User: The target is an ACT domain-containing protein from Micrococcales.

Target sequence: MPTAVVRVIVDATPDPKRLAGGVARLRAQGFTLLEHSTRPSDADSIEIALLRDDEDFEWSDDDAVSFCQQVFDAPAALGVTTFVSRGTDDDARSVLARFDLVGDVRRAVIEGSDVVTVTVPRAEMRRVPESRLHTALEAALNAEVQIVLTD

Starting minibinder sequence: SELQIIYIFEQDGIHLEAELYDDDTVYVEFIDEDGNVEIFTIPLSEIDERIAQESNEDLKRGLKGFLFAVEDYR

Predicted complex (target, then binder):
């Protein structure tokens, strides 16, 4: 999946010490926090922006909300989620990882067209909806994708 | 209406931003490799037809990426 910024709106305005402590607890859990701010239209809430790009620590939107509720002892809800794609090989590998796959990514010009070949072990593809993987890879790479199976 | 999702694609001077609102309205801003800007608003349900009619391959692929992000979010 592309890099995502998941925003959580927390119904609290903790003083600076409690805010710093909460941020430290989120970071200790493995979250990458980009910013936090008081919302302009609601002085009784803050916005926590979390980067989802770490393949070693996977979390759902619900996890983000739950941890923020626990850390700040207050209700929380999802705000805006921003997805970012740059068409890199790392973006393609992130898509593969979401399907529990590891594979090679190779770019070439085939018959005058740019084509990205993604090579995946055949044994791993039995549990994967190939059409969904193909669509996700083309979206992440903004390029034509061919999936090649190996042994 | 409230903004739910922002999708951003950046590669080789191409920029696409697609914003999904809670009424299923989509705002799109596309900048091609020459810096030409195209801006439009379209219902989410019409994006597939918009892709089919579009001749710019970078815009088509960007809109497909946006739909994938929306499907994964929802």

All structures here, and all verdicts on binding, are computed rather than measured.

The first step is Y7L, in the binder's first strand, where Tyr7 rests against target Ser85. Is the predicted effect on affinity enhancing, neutral or detrimental?

Model: Strongly detrimental, in the prediction. The variant has no reliable modelled placement on the target. Leucine may be a poor substitute for the broad aromatic ring here. The starting design remains the template, the best design so far, on which each change is made.

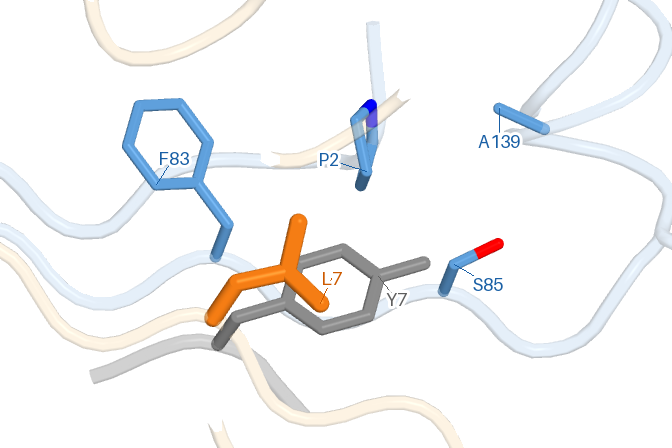
Y7L, with the old side chain in gray, the new one in orange, and target residues including Phe83, Ser85 and Ala139 in blue. Here and below, any dashes link polar atoms that lie close in one sampled model; some don't hold up in repeat predictions, and the text doesn't count them.

User: On the same strand, Glu10 forms a backbone hydrogen bond with target Ser85. Does E10I impair binding?

Model: No; predicted binding is left about intact. Ile10 keeps that bond, which needs only main-chain atoms, and this probably explains the tolerance. The template stays.

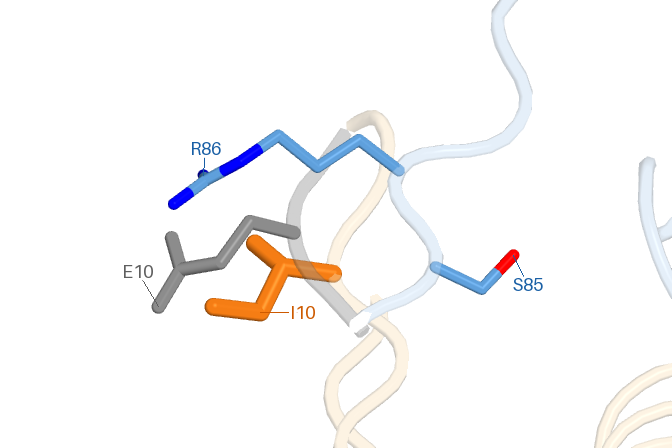
E10I beside target Ser85 and Arg86.

User: Arg61, in the binder's second helix, lies against target Asn142 and Ala143. What does R61K do to affinity?

Model: It leaves predicted affinity about where it was. Lys61 touches only Asn142, while binder Asp58 gains a hydrogen bond to that residue and binder Asp72 settles against target Arg98. The gains may offset the loss. The change is not kept.

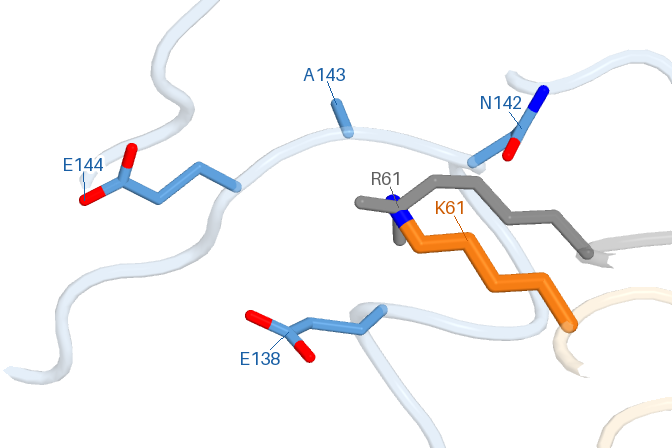
R61K near target Glu138, Asn142 and Ala143.

User: How would you classify L3V and E10W together? Binder Leu3, in a loop, touches target Val80, and Glu10 has its backbone bond to target Ser85.

Model: Detrimental to predicted affinity. No dependable bound arrangement emerges, so contacts cannot explain the loss, and neither change can be blamed alone. Both are dropped.

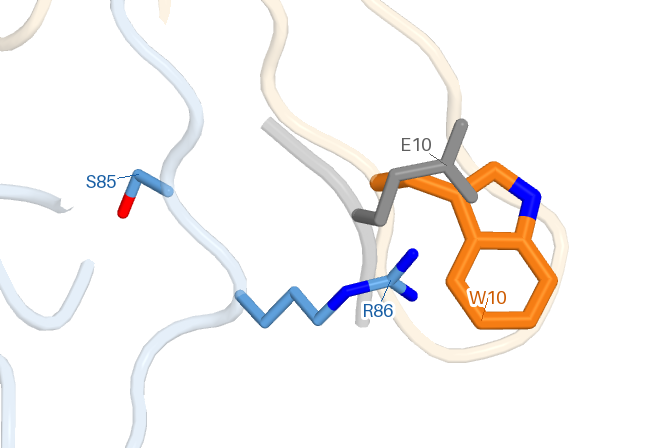
E10W with target Ser85 and Arg86.

User: Does E10S, at that same position paired with target Ser85, impair binding?

Model: No; binding is predicted to be much the same. Ser10 only grazes target Ser85 and Arg86, which suggests the glutamate contributes little in this template. The template is unchanged.

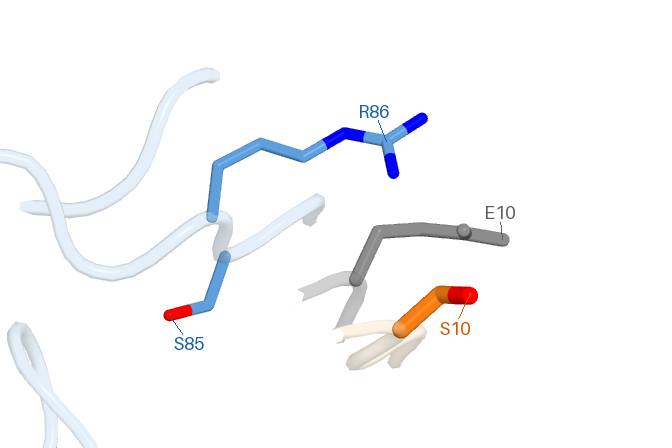
E10S next to target Ser85 and Arg86.

User: Asp58, in the binder's second helix, hardly reaches target Asn142. What does D58S do to affinity?

Model: It raises predicted affinity. Ser58 hydrogen-bonds to Asn142 through both its backbone and its side chain, and binder Phe9 gains contact with target Arg86, Gly87 and Leu141. Replacing a charged group with a neutral polar one may let the helix sit closer to this target loop. The D58S design becomes the template.

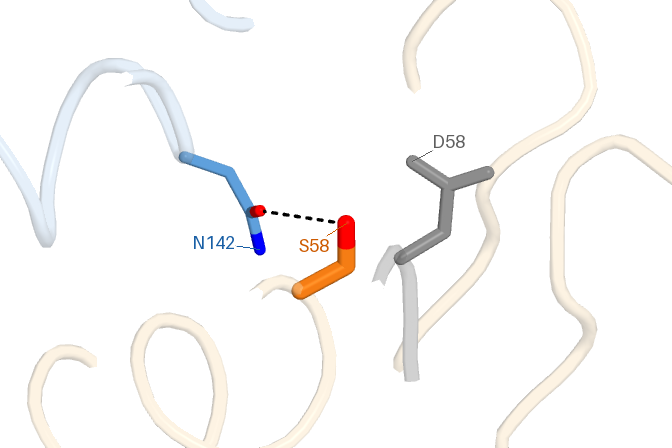
D58S beside target Asn142.

User: Classify I6L. Ile6, in the binder's first strand, touches target Val80 and Thr82 and pairs its backbone with target Thr81 and Phe83.

Model: Detrimental, with a large predicted loss. Leu6 keeps the backbone bonds and the Thr82 contact but loses Val80. Isoleucine branches next to the backbone, which favors strands, so its isomer may both fit this surface less well and weaken the strand. Ile6 stays.

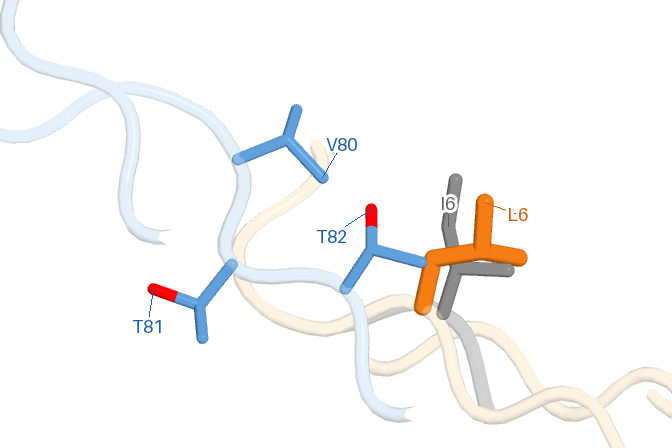
I6L against target Val80, Thr81 and Thr82.

User: Phe68, in the binder's second helix, covers Thr135, Ala136 and Ala139 on a target helix. Does F68E impair binding?

Model: Yes, predicted binding is impaired. Glu68 forms a salt bridge with target Arg98, but binder Phe9 loses target Arg86 and Gly87, and binder Ser58 loses its backbone bond to target Asn142. The salt bridge probably cannot repay the cost of putting a charge by a largely nonpolar patch. The change is discarded.

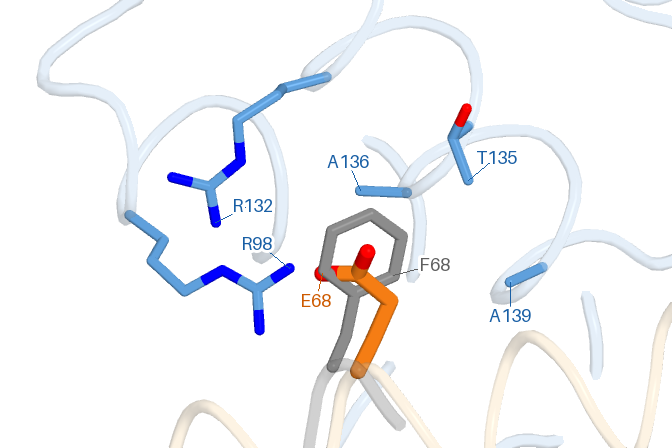
F68E among target Arg98, Thr135, Ala136 and Ala139.

User: What does F68L do to affinity, replacing the same ring on that patch?

Model: It raises it, according to the prediction. Leu68 nestles against target Ala136. Its contacts are less extensive, so they do not explain the gain, though a smaller nonpolar side chain may fit more easily. F68L joins D58S in the template.

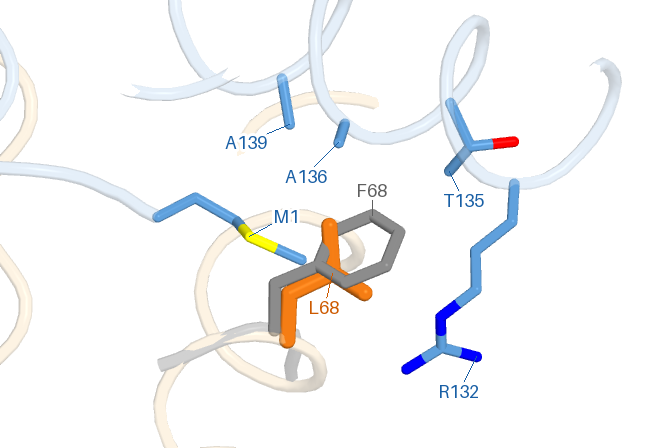
F68L facing target Thr135, Ala136 and Ala139.

User: Phe9, in the binder's first strand, contacts target Ser85, Arg86, Gly87, Leu141 and Asn142. Is F9H enhancing, neutral or detrimental?

Model: Enhancing, as modelled. His9 hydrogen-bonds to both the backbone and the side chain of Ser85 while still lying against Ser85, Arg86 and Asn142. Binder Gln11 loses its contacts with target Arg86 and Gly87, including a hydrogen bond. A ring with polar nitrogens seems to suit this rather polar site enough to outweigh that. F9H is carried forward.

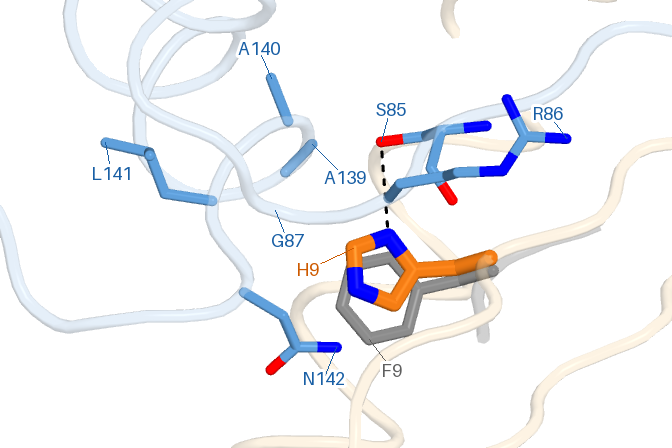
F9H amid target Ser85, Arg86, Gly87, Leu141 and Asn142.

User: Does H9M, replacing that histidine bonded to target Ser85, impair binding?

Model: Yes, predicted binding is severely impaired. Met9 touches only target Asn142, and the Ser85 bonds are gone. Binder Ser58 also loses its backbone bond to Asn142, and binder Asp72 a salt bridge with target Arg52. Flexible methionine offers neither a flat ring nor comparable hydrogen bonding, the likely reason. His9 stays.

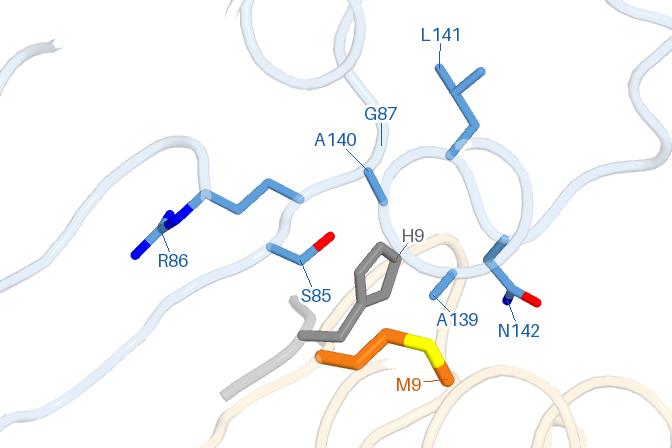
H9M with target Ser85, Arg86 and Asn142.

User: Gln4, in the binder's first strand, pairs its backbone with target Thr81. What does Q4E do to affinity?

Model: It leaves computed affinity essentially alone. Glu4 keeps the pairing, although binder Asp72 loses its salt bridge with target Arg52. The side chain probably matters little because the backbone makes the contact. The template keeps Gln4.

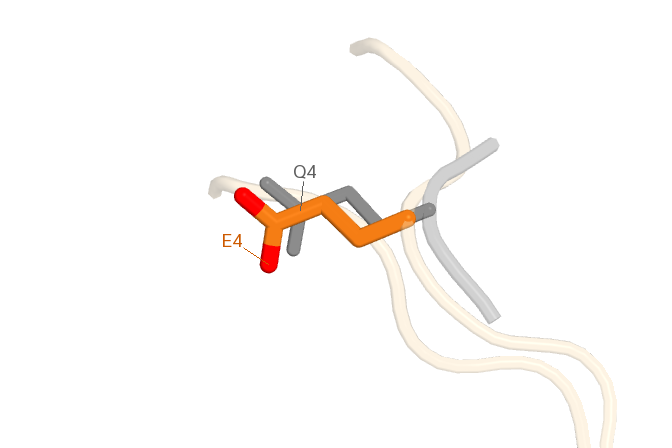
Q4E, with no target residue close enough to be drawn.

User: Classify S58Q. Binder Ser58 bonds to target Asn142 through backbone and side chain.

Model: Neutral, by prediction. Gln58 keeps the backbone bond and leans on Asn142 without the side-chain bond. This suggests that serine's advantage over aspartate lies in the backbone bond or the lack of charge, more than in its hydroxyl. Ser58 stays.

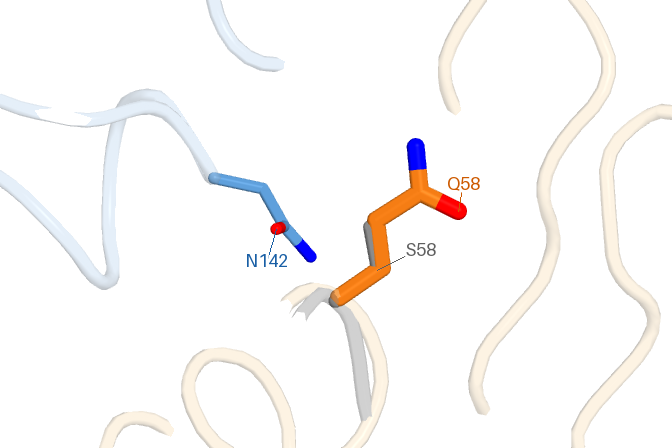
S58Q next to target Asn142.

User: Ile5, in the binder's first strand, touches target Phe83, and Lys64, in its second helix, touches target Thr135. Do I5M and K64Q together impair binding?

Model: No, they improve predicted binding. Met5 and Gln64 keep the same partners. Binder Tyr7, Ile8 and Asp72 gain contact with target Ser85, Thr82 and Phe83, respectively, while binder Leu68 loses a contact with target Thr135, and Asp72 its salt bridge with target Arg52. The paired strands may sit more snugly, but the credit cannot be divided between the changes. Both enter the template.

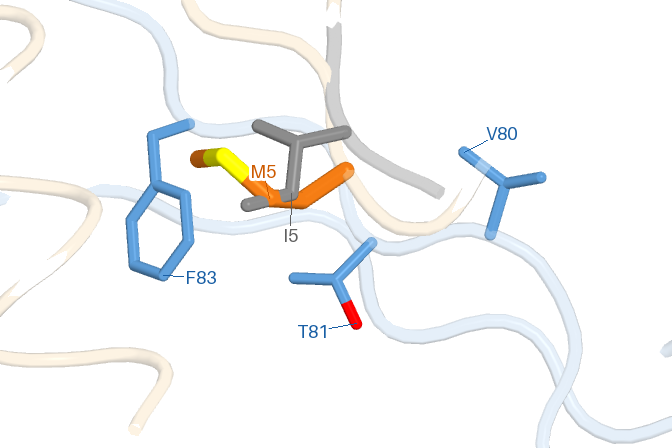
I5M near target Val80, Thr81 and Phe83.

User: Tyr73, in the binder's second helix, rests on target Thr81 and Phe83. What does Y73F do to affinity?

Model: Expected affinity stays about level. Phe73 keeps both contacts, so the ring appears to matter more than the hydroxyl. The template retains Tyr73.

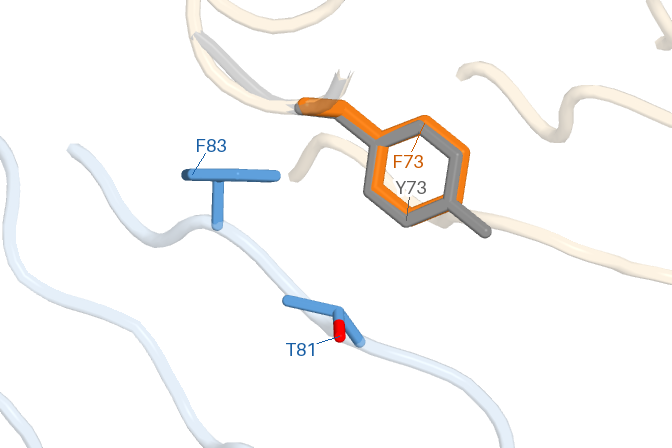
Y73F against target Thr81 and Phe83.

User: Binder Glu10 still pairs its backbone with target Ser85. How would you classify E10L?

Model: Strongly detrimental to predicted affinity. The binder is modelled in a different position, with Leu10 against target Thr82. Leucine may favor a competing arrangement, but the contacts do not explain why it fares so much worse than isoleucine or serine, which were tried on an earlier template. Glu10 stays.

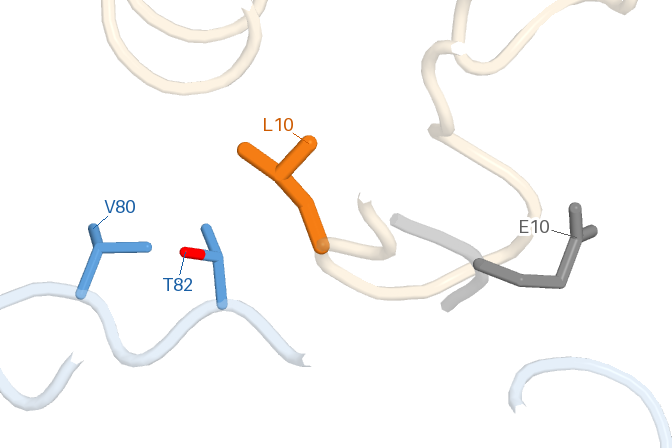
E10L near target Val80 and Thr82, with the old binder laid onto the new pose.

User: Binder Tyr7 now touches target Phe83 and Ser85. Binder Arg61 lies against target Glu138, Asn142 and Ala143, with a salt bridge to Glu138 and a hydrogen bond to the Ala143 backbone. Do Y7H and R61K together impair binding?

Model: Yes, predicted binding is greatly impaired, and no trustworthy complex emerges. The Y7L result casts suspicion on losing Tyr7. However, Arg61 has more interactions than when R61K was neutral, so either change or both could be responsible. Neither is kept.

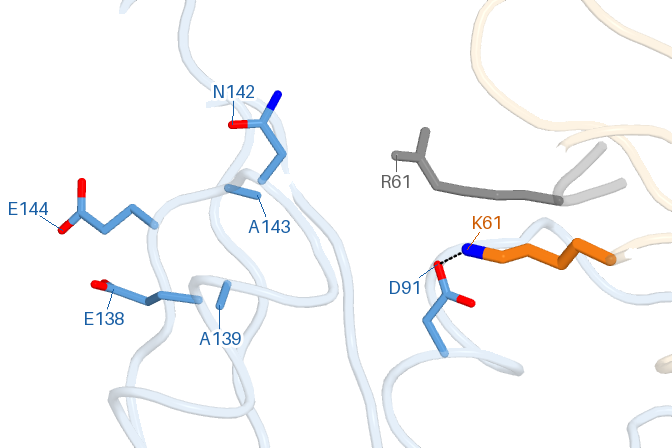
R61K among target Glu138, Asn142, Ala143 and Glu144.

User: Which design is best overall?

Model: The template carrying I5M, F9H, D58S, K64Q and F68L. It is predicted to bind far better than the start, and its interface is modelled with confidence.

Final sequence: SELQMIYIHEQDGIHLEAELYDDDTVYVEFIDEDGNVEIFTIPLSEIDERIAQESNESLKRGLQGFLLAVEDYR

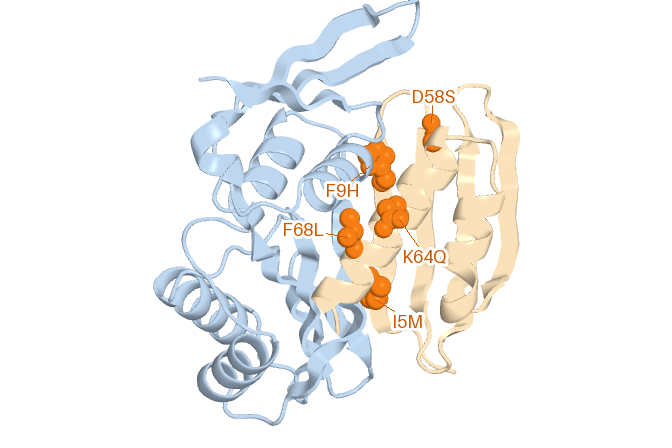
The whole final complex, with the target in pale blue, the binder in pale orange and the side chains that differ from the start as orange spheres.

User: What does this target want from a binder?

Model: The predictions favor a strand that extends the target's sheet, with the backbone of binder positions 4, 6, 8 and 10 bonded to target Thr81, Phe83 and Ser85. Along it they favor isoleucine at 6 against target Val80 and Thr82, tyrosine at 7, and histidine at 9 to hydrogen-bond with Ser85. Binder Met5, Ala69 and an aromatic ring at 73 gather around target Phe83, though the gain with Met5 is seen only alongside Gln64.

On the binder's second helix, the predictions favor a neutral polar residue at 58 beside target Asn142 and leucine at 68 against target Ala136. The best model also has salt bridges from binder Arg61 to target Glu138 and from binder Asp72 to target Arg98, whose separate value is untested.

They disfavor leucine at 6 or 7, methionine at 9, an acidic residue at 58 or 68, and the pairs L3V with E10W and Y7H with R61K. Position 10 calls for caution: it accepts isoleucine or serine in the starting design, yet leucine in the final template shifts the pose and sharply lowers predicted binding.